# Mutating a nanobody against a TfoX N-terminal domain protein

The target was a TfoX N-terminal domain-containing protein from Candidatus Glassbacteria.

Target sequence, possibly a single domain: MAWQKPSAQLSGLLAGALAGLACEMRLTFGCPAFYTPGGNLFCGVFENNIFMRLSEPDREQFLQAFPGSAAFEPMKGKPMREYVVPPPELPAELEKLELWLKRSLDYAASLPAKKKKK

Starting nanobody, numbered sequentially along the chain: QVQLQESGGGLVQPGGSLRLSCSASGSISSMNALGWYRQALGKQRELVANIFGEDNIFYIDSVKGRFTISRDNAKNMVYLQMNSLKPEDTAVYFCNAISPRSRDTRRIIGYWGQGTQVTVSS

The two are predicted to dock like this:
């Protein structure tokens, strides 16, 4: 069991699904995280799970569609409010994965740009 | 602009071996993902194996122990060694590479080859 490596499968699927869209990928300890041009994180892979940022209405719809979803809590006791962790059936259905990633990107692209220090 | 070209496909008997090669026209060391997909007649394209980052490798269960993905950054080559081939491995095989950004708009760029046919039949 490869404890520390992010899922290469999920990482490749996310990067492929987002190719050509207005976003960029950054790596942290090998884990891909995807950002809008304005610097807002919206999705990525953490260990063996996808995390996705969604608007509140989309999160409500998502949790109804995928009841096995979990909160995204990379640091214990500190869940990231706008994020969901989908169950395995979402990445198994690539068309649905692409649809929800697009919603995630659209939401994050509507947010104010972050200040740059570069 | 990176162009990918697959080679090494062909007709082979069950139990045989083939080595697929993917030649890139530019550096593959900067790519975040390198992979092989396949598409059998009438089916969706599926991931077979990939390398994400430096050494994070994935294989689908049906090819584990039989296929090996590798790369040669100096030669800008990606390989898929396929041993113990079975009729269900028959497909067009595509090389894929993913870059984290484009030079113009900060877009993730996906590169695909044209594919090489692998046919496993007696």
């Amino acid at each position: 069991m490869a404890w520390q490596k992010p899922s290469a499968q999920l990482s490749g699927l996310l990067a492929g699904a987002l190719a050509g869209l207005a976003c960029e990928m950054r790596l942290t300890f090998g884990c891909p995280a995807f950002y809008t041009p304005g610097g807002n994180l919206f999705c990525g892979v953490f260990e063996n799970n996808i995390f996705m940022r969604l608007s509140e209405p989309d999160r409500e719809q998502f949790l109804q569609a995928f009841p096995g979803s979990a909160a995204f809590e990379p640091m214990k006791g500190k869940p990231m409010r706008e994020y969901v962790v989908p169950p395995p059936e979402l990445p198994a259905e690539l068309e649905k994965l692409e649809l929800w990633l697009k919603r995630s990107l659209d939401y994050a692209a509507s947010l104010p740009a972050k200040k740059k220090k570069k | 602009q990176v162009q990918l070209q697959e080679s090494g496909g062909g007709l082979v008997q069950p139990g045989g071996s083939l080595r697929l090669s993917c030649s890139a026209s530019g550096s593959i060391s900067s790519m975040n993902a390198l992979g092989w997909y396949r598409q059998a007649l009438g089916k969706q394209r599926e991931l077979v194996a990939n390398i994400f980052g430096e050494d994070n490798i994935f294989y689908i269960d049906s090819v584990k122990g039989r296929f090996t993905i590798s790369r040669d950054n100096a030669k800008n080559m990606v390989y898929l060694q396929m041993n113990s081939l079975k009729p269900e491995d028959t497909a067009v095989y595509f090389c894929n590479a993913i870059s984290p950004r484009s030079r113009d708009t900060r877009r993730i760029i996906g590169y695909w080859g044209q594919g090489t046919q692998v046919t496993v039949s007696s």

All structures and changes in binding described here came from computation, and none was measured.

## Trial 1

With methionine in place of Pro100 and histidine in place of Arg107, both in CDR3, the nanobody scored above the starting design. Pro100 had only grazed the target, whereas methionine packed against target Met25 and Leu27. His107 kept contact with target Ala22 but gave up arginine's hydrogen bond to the Gly20 backbone. The added hydrophobic packing plausibly helped, though neither mutation was tested alone. Both were carried forward, making this design the reference for comparison.

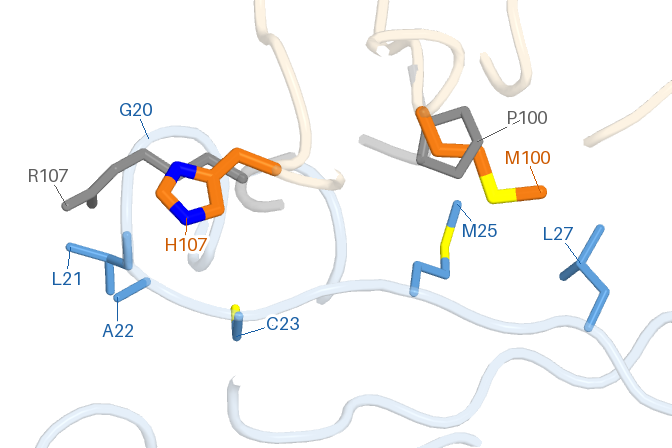
Pro100 to methionine and Arg107 to histidine near target Ala22, Met25 and Leu27, with old side chains gray, new ones orange and target residues blue. These views use one predicted model apiece and draw its polar contacts as dashes; some don't hold up in repeat predictions, and the text doesn't count them.

## Trial 2

Lysine in place of Phe52, in CDR2, scored far below the reference. The phenyl ring had rested on target Ala8, Ser11, Leu27 and Pro32, and the variant could not be docked with confidence. A charged amine was probably a poor match for this largely nonpolar patch.

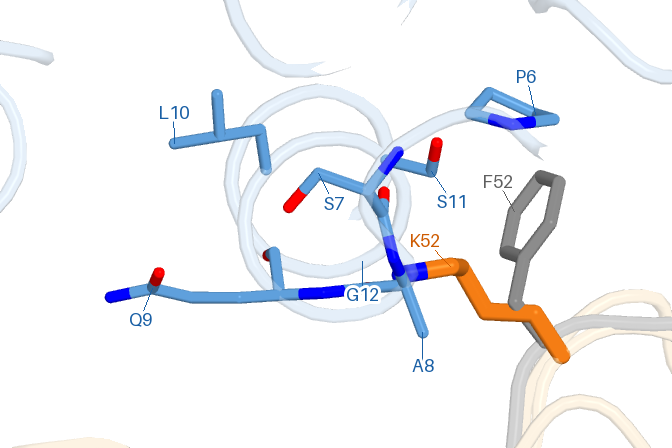
Phe52 to lysine near target Ala8 and Ser11, overlaid on the reference pose.

## Trial 3

Leucine in place of both Phe52 and His107 was expected to make a weaker binder. Leu52 still met target Ala8 and Ser11 but no longer reached Leu27 or Pro32, while Leu107 lost target Ala22 and only brushed Cys23. Hydrophobicity alone may have been insufficient at position 52, although either mutation could have contributed.

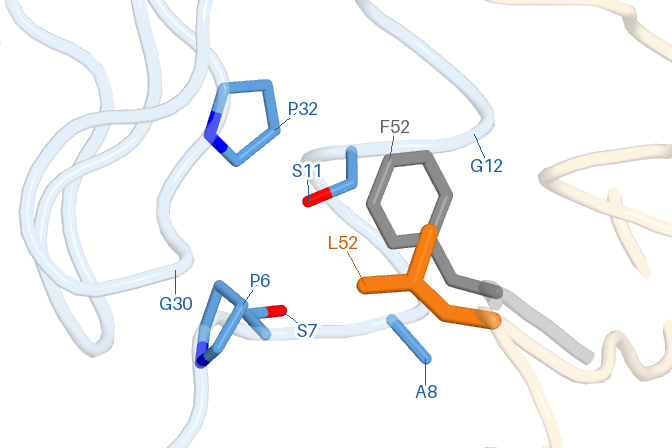
Phe52 to leucine beside target Ala8, Ser11 and Pro32.

## Trial 4

Valine in place of Asn50 and proline in place of Phe52 together scored far below the reference, with no reliable binding pose. Asn50, also in CDR2, had hydrogen-bonded to the backbone of target Ala8, which a valine side chain cannot do. Proline removed the aromatic ring and may also have strained the loop.

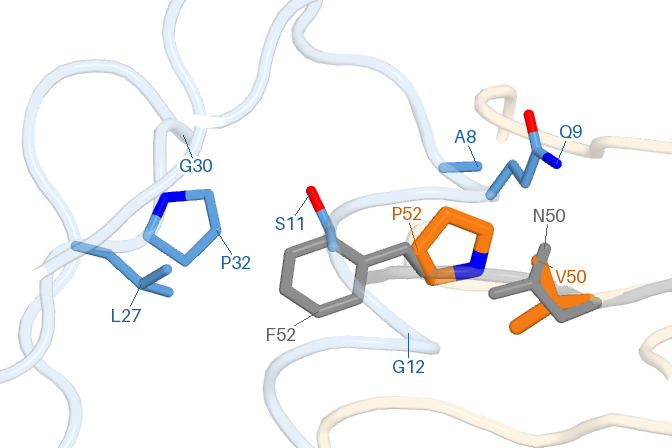
Asn50 to valine and Phe52 to proline near target Ala8, Leu27 and Pro32, overlaid on the reference pose.

## Trial 5

A much weaker binder was expected with asparagine in place of Arg106 and tyrosine in place of Gly110, both in CDR3. Arg106 had formed a salt bridge with target Glu24, and Gly110 had lain at the edge of contact with target Ala19. No trustworthy pose emerged to show whether the lost charge or the added bulk mattered more.

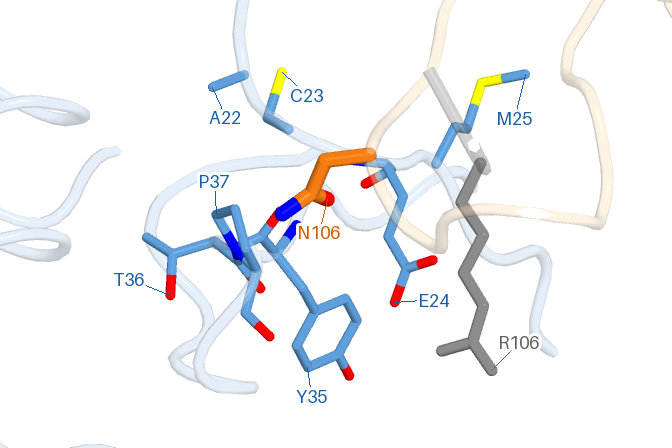
Arg106 to asparagine near target Glu24, overlaid on the reference pose.

## Trial 6

Histidine in place of Arg106 scored about level with the reference, which was retained. A hydrogen bond to target Glu24 replaced the salt bridge, and a positive charge no longer sat close to target Arg26. Those effects may have offset each other, and the salt bridge itself appeared dispensable.

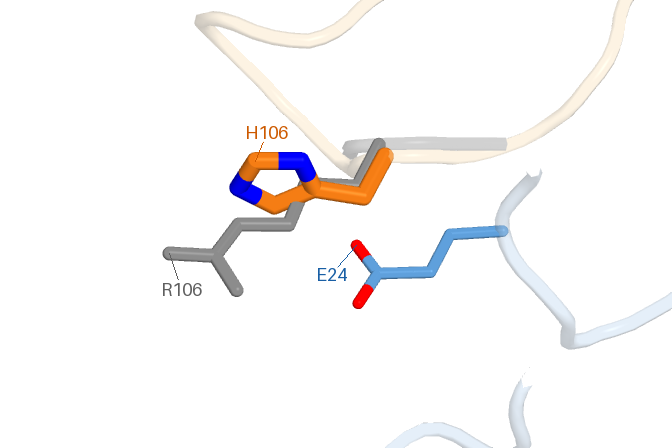
Arg106 to histidine beside target Glu24.

## Trial 7

With leucine in place of Phe58, in CDR2, the design scored far below the reference. Phe58 had packed against Ala8 and Gln9 on a target helix, and without it the placement of the nanobody became uncertain. The broad, flat ring probably covered that surface in a way a branched side chain could not.

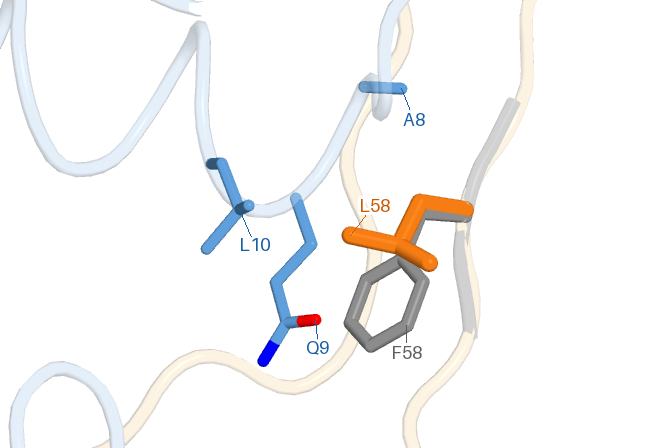
Phe58 to leucine near target Ala8 and Gln9, overlaid on the reference pose.

## Trial 8

Threonine in place of Phe58, combined with asparagine in place of Arg106, was expected to be a far weaker binder and gave no dependable pose. The pair removed both the ring on target Ala8 and Gln9 and the salt bridge to Glu24. Given trial 7, losing the ring might have been enough.

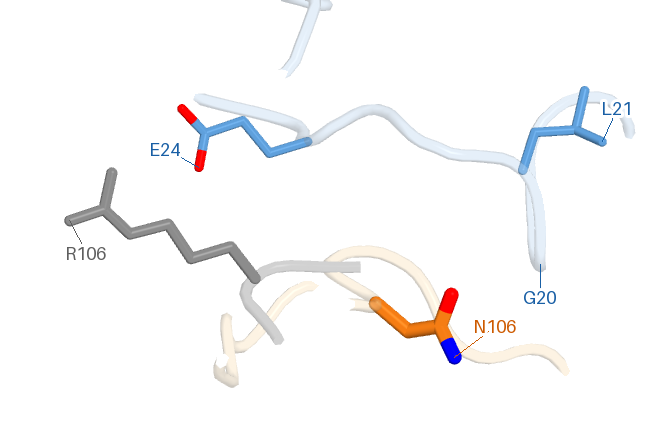
Arg106 to asparagine near target Glu24, overlaid on the reference pose.

## Trial 9

Tyrosine in place of Phe52 scored far below the reference, and no convincing pose was found. The mutation added only a hydroxyl to the ring that had packed against target Leu27 and Pro32. This suggested a snug site with little room for an extra polar group.

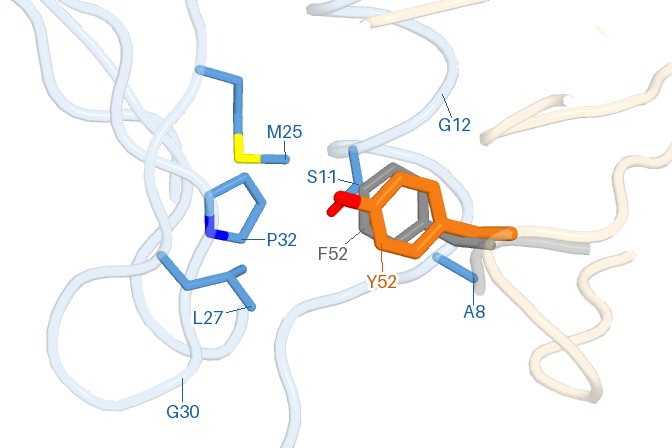
Phe52 to tyrosine among target Ala8, Ser11, Leu27 and Pro32.

## Trial 10

The variant with methionine in place of Phe52 and alanine in place of Ile108 scored far below the reference and lacked a reliable pose. Ile108, in CDR3, had packed against target Ala19, Met25 and Phe34, a surface alanine would struggle to cover. Flexible methionine was probably a poor substitute for the rigid ring too, but the effects could not be separated.

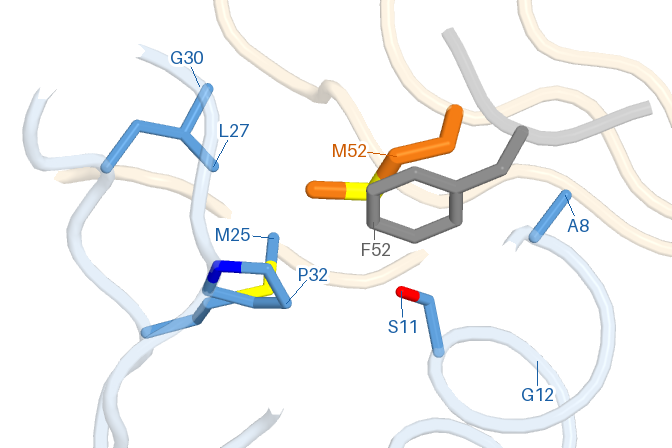
Phe52 to methionine among target Ala8, Ser11, Leu27 and Pro32.

## Trial 11

Lysine in place of Asn50 and serine in place of Phe52 were expected to give a much weaker binder. The complex could not be modelled confidently. A long, charged side chain replaced the compact amide bonded to the target's Ala8 backbone, and serine was presumably too small and polar to fill the ring's space.

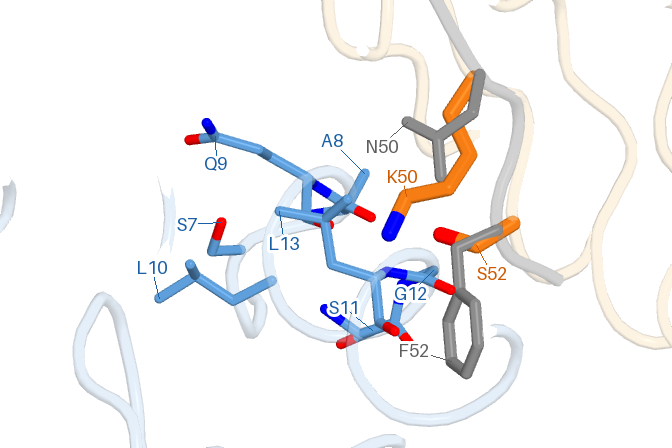
Asn50 to lysine and Phe52 to serine near target Ala8 and Ser11, overlaid on the reference pose.

## Trial 12

Tryptophan in place of Ile98, in CDR3, scored above the reference. Isoleucine had packed only against target Ala15, while the indole spread across Ala15, Gly16 and Ala19. Such small residues leave a helix face open, which likely suited a large, flat ring. The pose shifted, and the nanobody's Met100 gained a backbone hydrogen bond with target Met25, although some framework contacts were lost. This design became the reference.

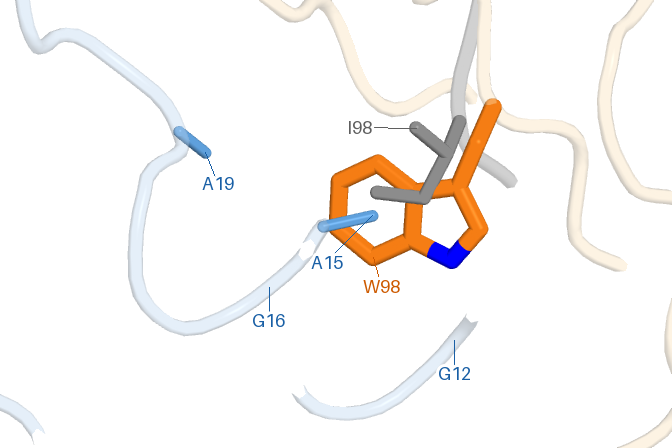
Ile98 to tryptophan against target Ala15, Gly16 and Ala19.

## Trial 13

Isoleucine in place of Trp98, with glycine in place of His107, scored below the new reference. Ile98 reached target Ala15 and Gly16 but missed Ala19, and Gly107 lost the contact histidine had been making with target Leu21. The backbone bond between the nanobody's Met100 and target Met25 also disappeared. This agreed with trial 12, though glycine may have added to the drop.

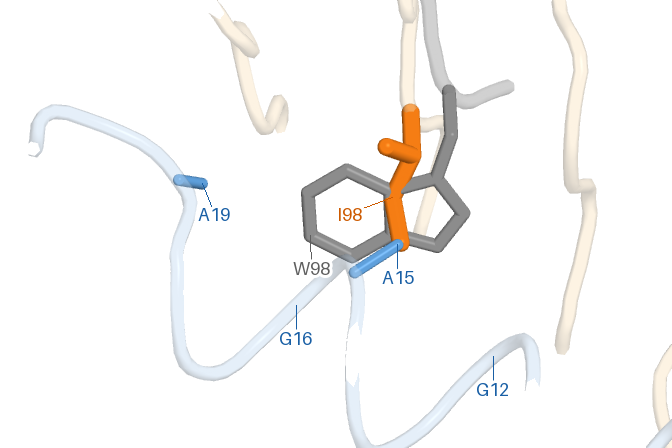
Trp98 to isoleucine against target Ala15, Gly16 and Ala19.

## Trial 14

With tyrosine in place of both Asn32, in CDR1, and Trp98, the design was expected to be a weaker binder. Tyr32 still packed against target Met25, and Tyr98 against Ala15, Gly16 and Ala19, so these contacts did not explain the decline. Neighboring CDR3 packing may have mattered, since Met100 lost target Phe34 and Ile108 lost target Ala15 and Leu18.

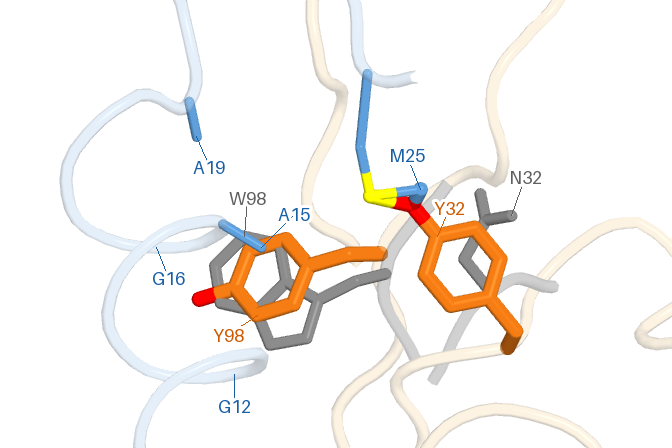
Asn32 and Trp98 to tyrosine near target Met25, Ala15, Gly16 and Ala19.

## Trial 15

Glycine in place of Arg106 scored far below the reference. By then the arginine only skimmed target Ala22 and Cys23, so direct contacts offered little explanation. The pose moved, breaking the backbone bond from the nanobody's Met100 to target Met25 and the packing of its Ile108 on target Ala15. Since histidine had been tolerated here earlier, glycine may have made CDR3 too flexible.

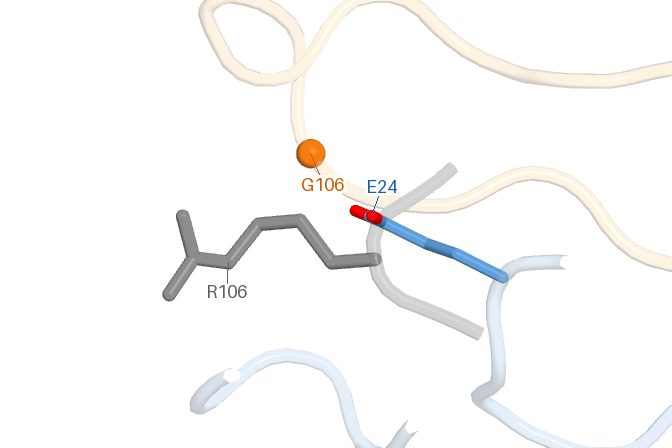
Arg106 to glycine near target Glu24, with the reference overlaid on the variant's pose.

## Trial 16

A far weaker binder was expected from methionine in place of Phe58 and leucine in place of Trp98. One ring had covered target Gln9 and the other Ala15, Gly16 and Ala19. With both replaced by aliphatic side chains, no credible pose remained, consistent with the earlier preference for rings at these positions.

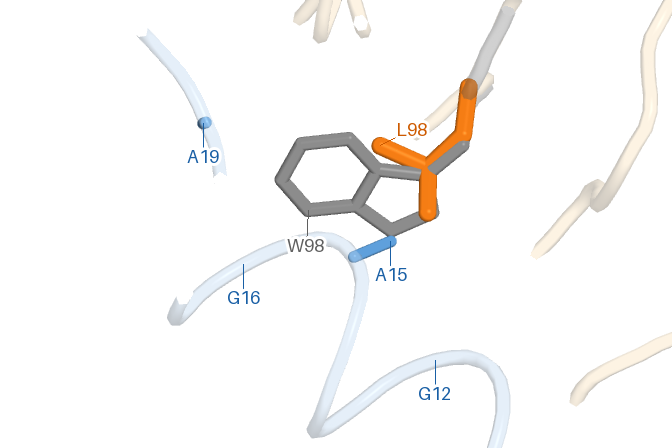
Trp98 to leucine near target Ala15, Gly16 and Ala19, overlaid on the reference pose.

## Trial 17

Tryptophan in place of Asp55, in CDR2, scored far below the reference and left the pose uncertain. Aspartate had made only marginal contact with target Lys5, too little to explain the result. It may have supported the loop's shape or offered a favorable nearby charge.

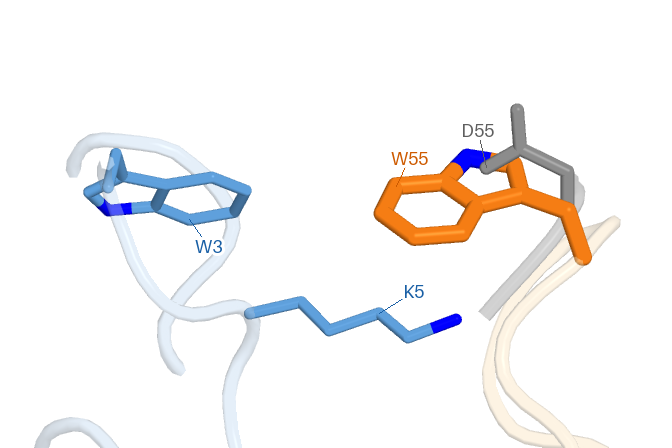
Asp55 to tryptophan near target Trp3 and Lys5.

## Trial 18

With isoleucine in place of Ala33, in CDR1, and arginine in place of His107, the nanobody was expected to be a stronger binder. Ala33 had made no consistent contact, whereas isoleucine packed against target Ala15 and Met25. Arg107 exchanged histidine's contact with target Leu21 for a salt bridge to Glu24.

The pose shifted, letting framework Tyr37 hydrogen-bond to the backbone of target Gly12 and Gly16, while some packing on target Ala8 and Gln9 was lost. Either mutation could have driven the gain, and both entered the reference.

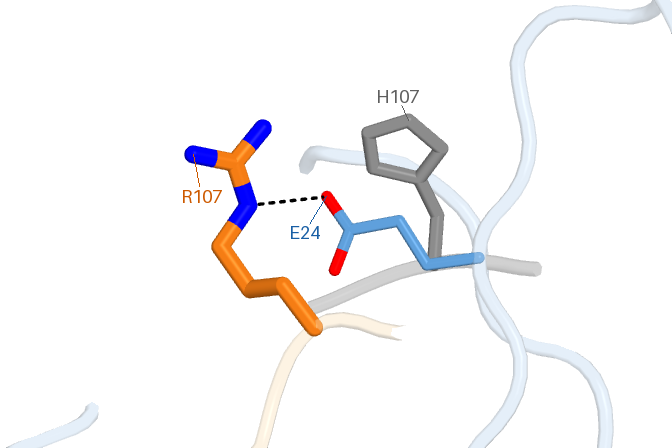
His107 to arginine beside target Glu24, with the previous reference overlaid on the new pose.

## Trial 19

Serine in place of Ile33 scored below the reference. It held no lasting contact with the target, the pose moved again, and the nanobody's Tyr37 lost its bonds to target Gly12 and Gly16. Because Arg107 was unchanged, this suggested that isoleucine's hydrophobic bulk against target Ala15 and Met25 mattered in its own right.

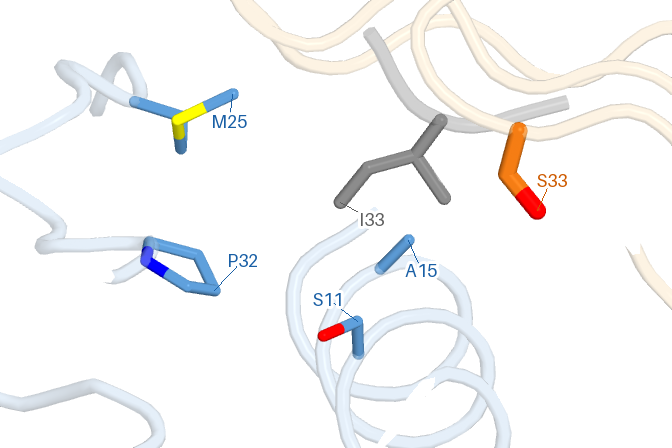
Ile33 to serine near target Ala15 and Met25.

## What the target wants from a binder

The best design came from trial 18. It scored far above the start and had a confidently predicted interface. It carried Ile33, Trp98 and Met100, with position 107 back to its original arginine.

Final sequence: QVQLQESGGGLVQPGGSLRLSCSASGSISSMNILGWYRQALGKQRELVANIFGEDNIFYIDSVKGRFTISRDNAKNMVYLQMNSLKPEDTAVYFCNAWSMRSRDTRRIIGYWGQGTQVTVSS

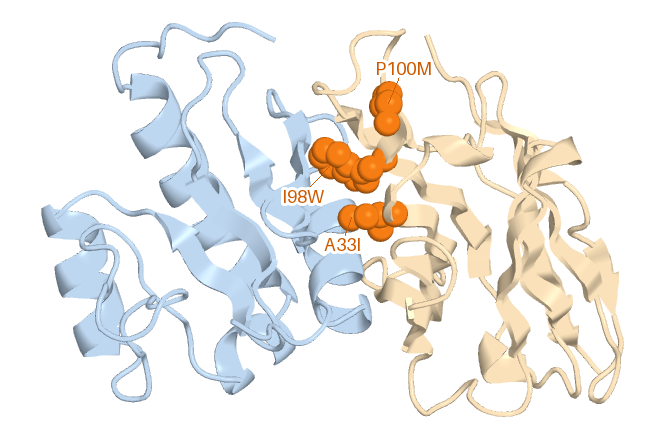
The final complex, with the target pale blue, the nanobody pale orange and side chains that differ from the start as orange spheres.

The predictions favored broad nonpolar coverage of the target's helix and neighboring strands. On the nanobody, that meant tryptophan at 98, which finally contacted target Ala15, Leu18, Ala19, Glu24, Met25 and Phe34, and a hydrophobic side chain at 33 against target Ala15 and Met25. Phenylalanine was preferred at 52, on target Pro6, Leu27 and Pro32, and at 58, on target Ala8 and Gln9. Met100 arrived in a favorable pair, but was not among the final contacts.

Polar anchors completed the modelled interface. The nanobody's Tyr37, Arg45, Asn50, Asn56 and Ile108 hydrogen-bonded to the target's backbone, and its Arg107 paired with target Glu24, though their individual contributions were not isolated.

The predictions argued against replacing either phenylalanine, even with tyrosine at 52 or leucine at 58, and against smaller side chains at 33 or 98. They also disfavored tryptophan at 55 and glycine at 106, even though the residues replaced had hardly touched the target.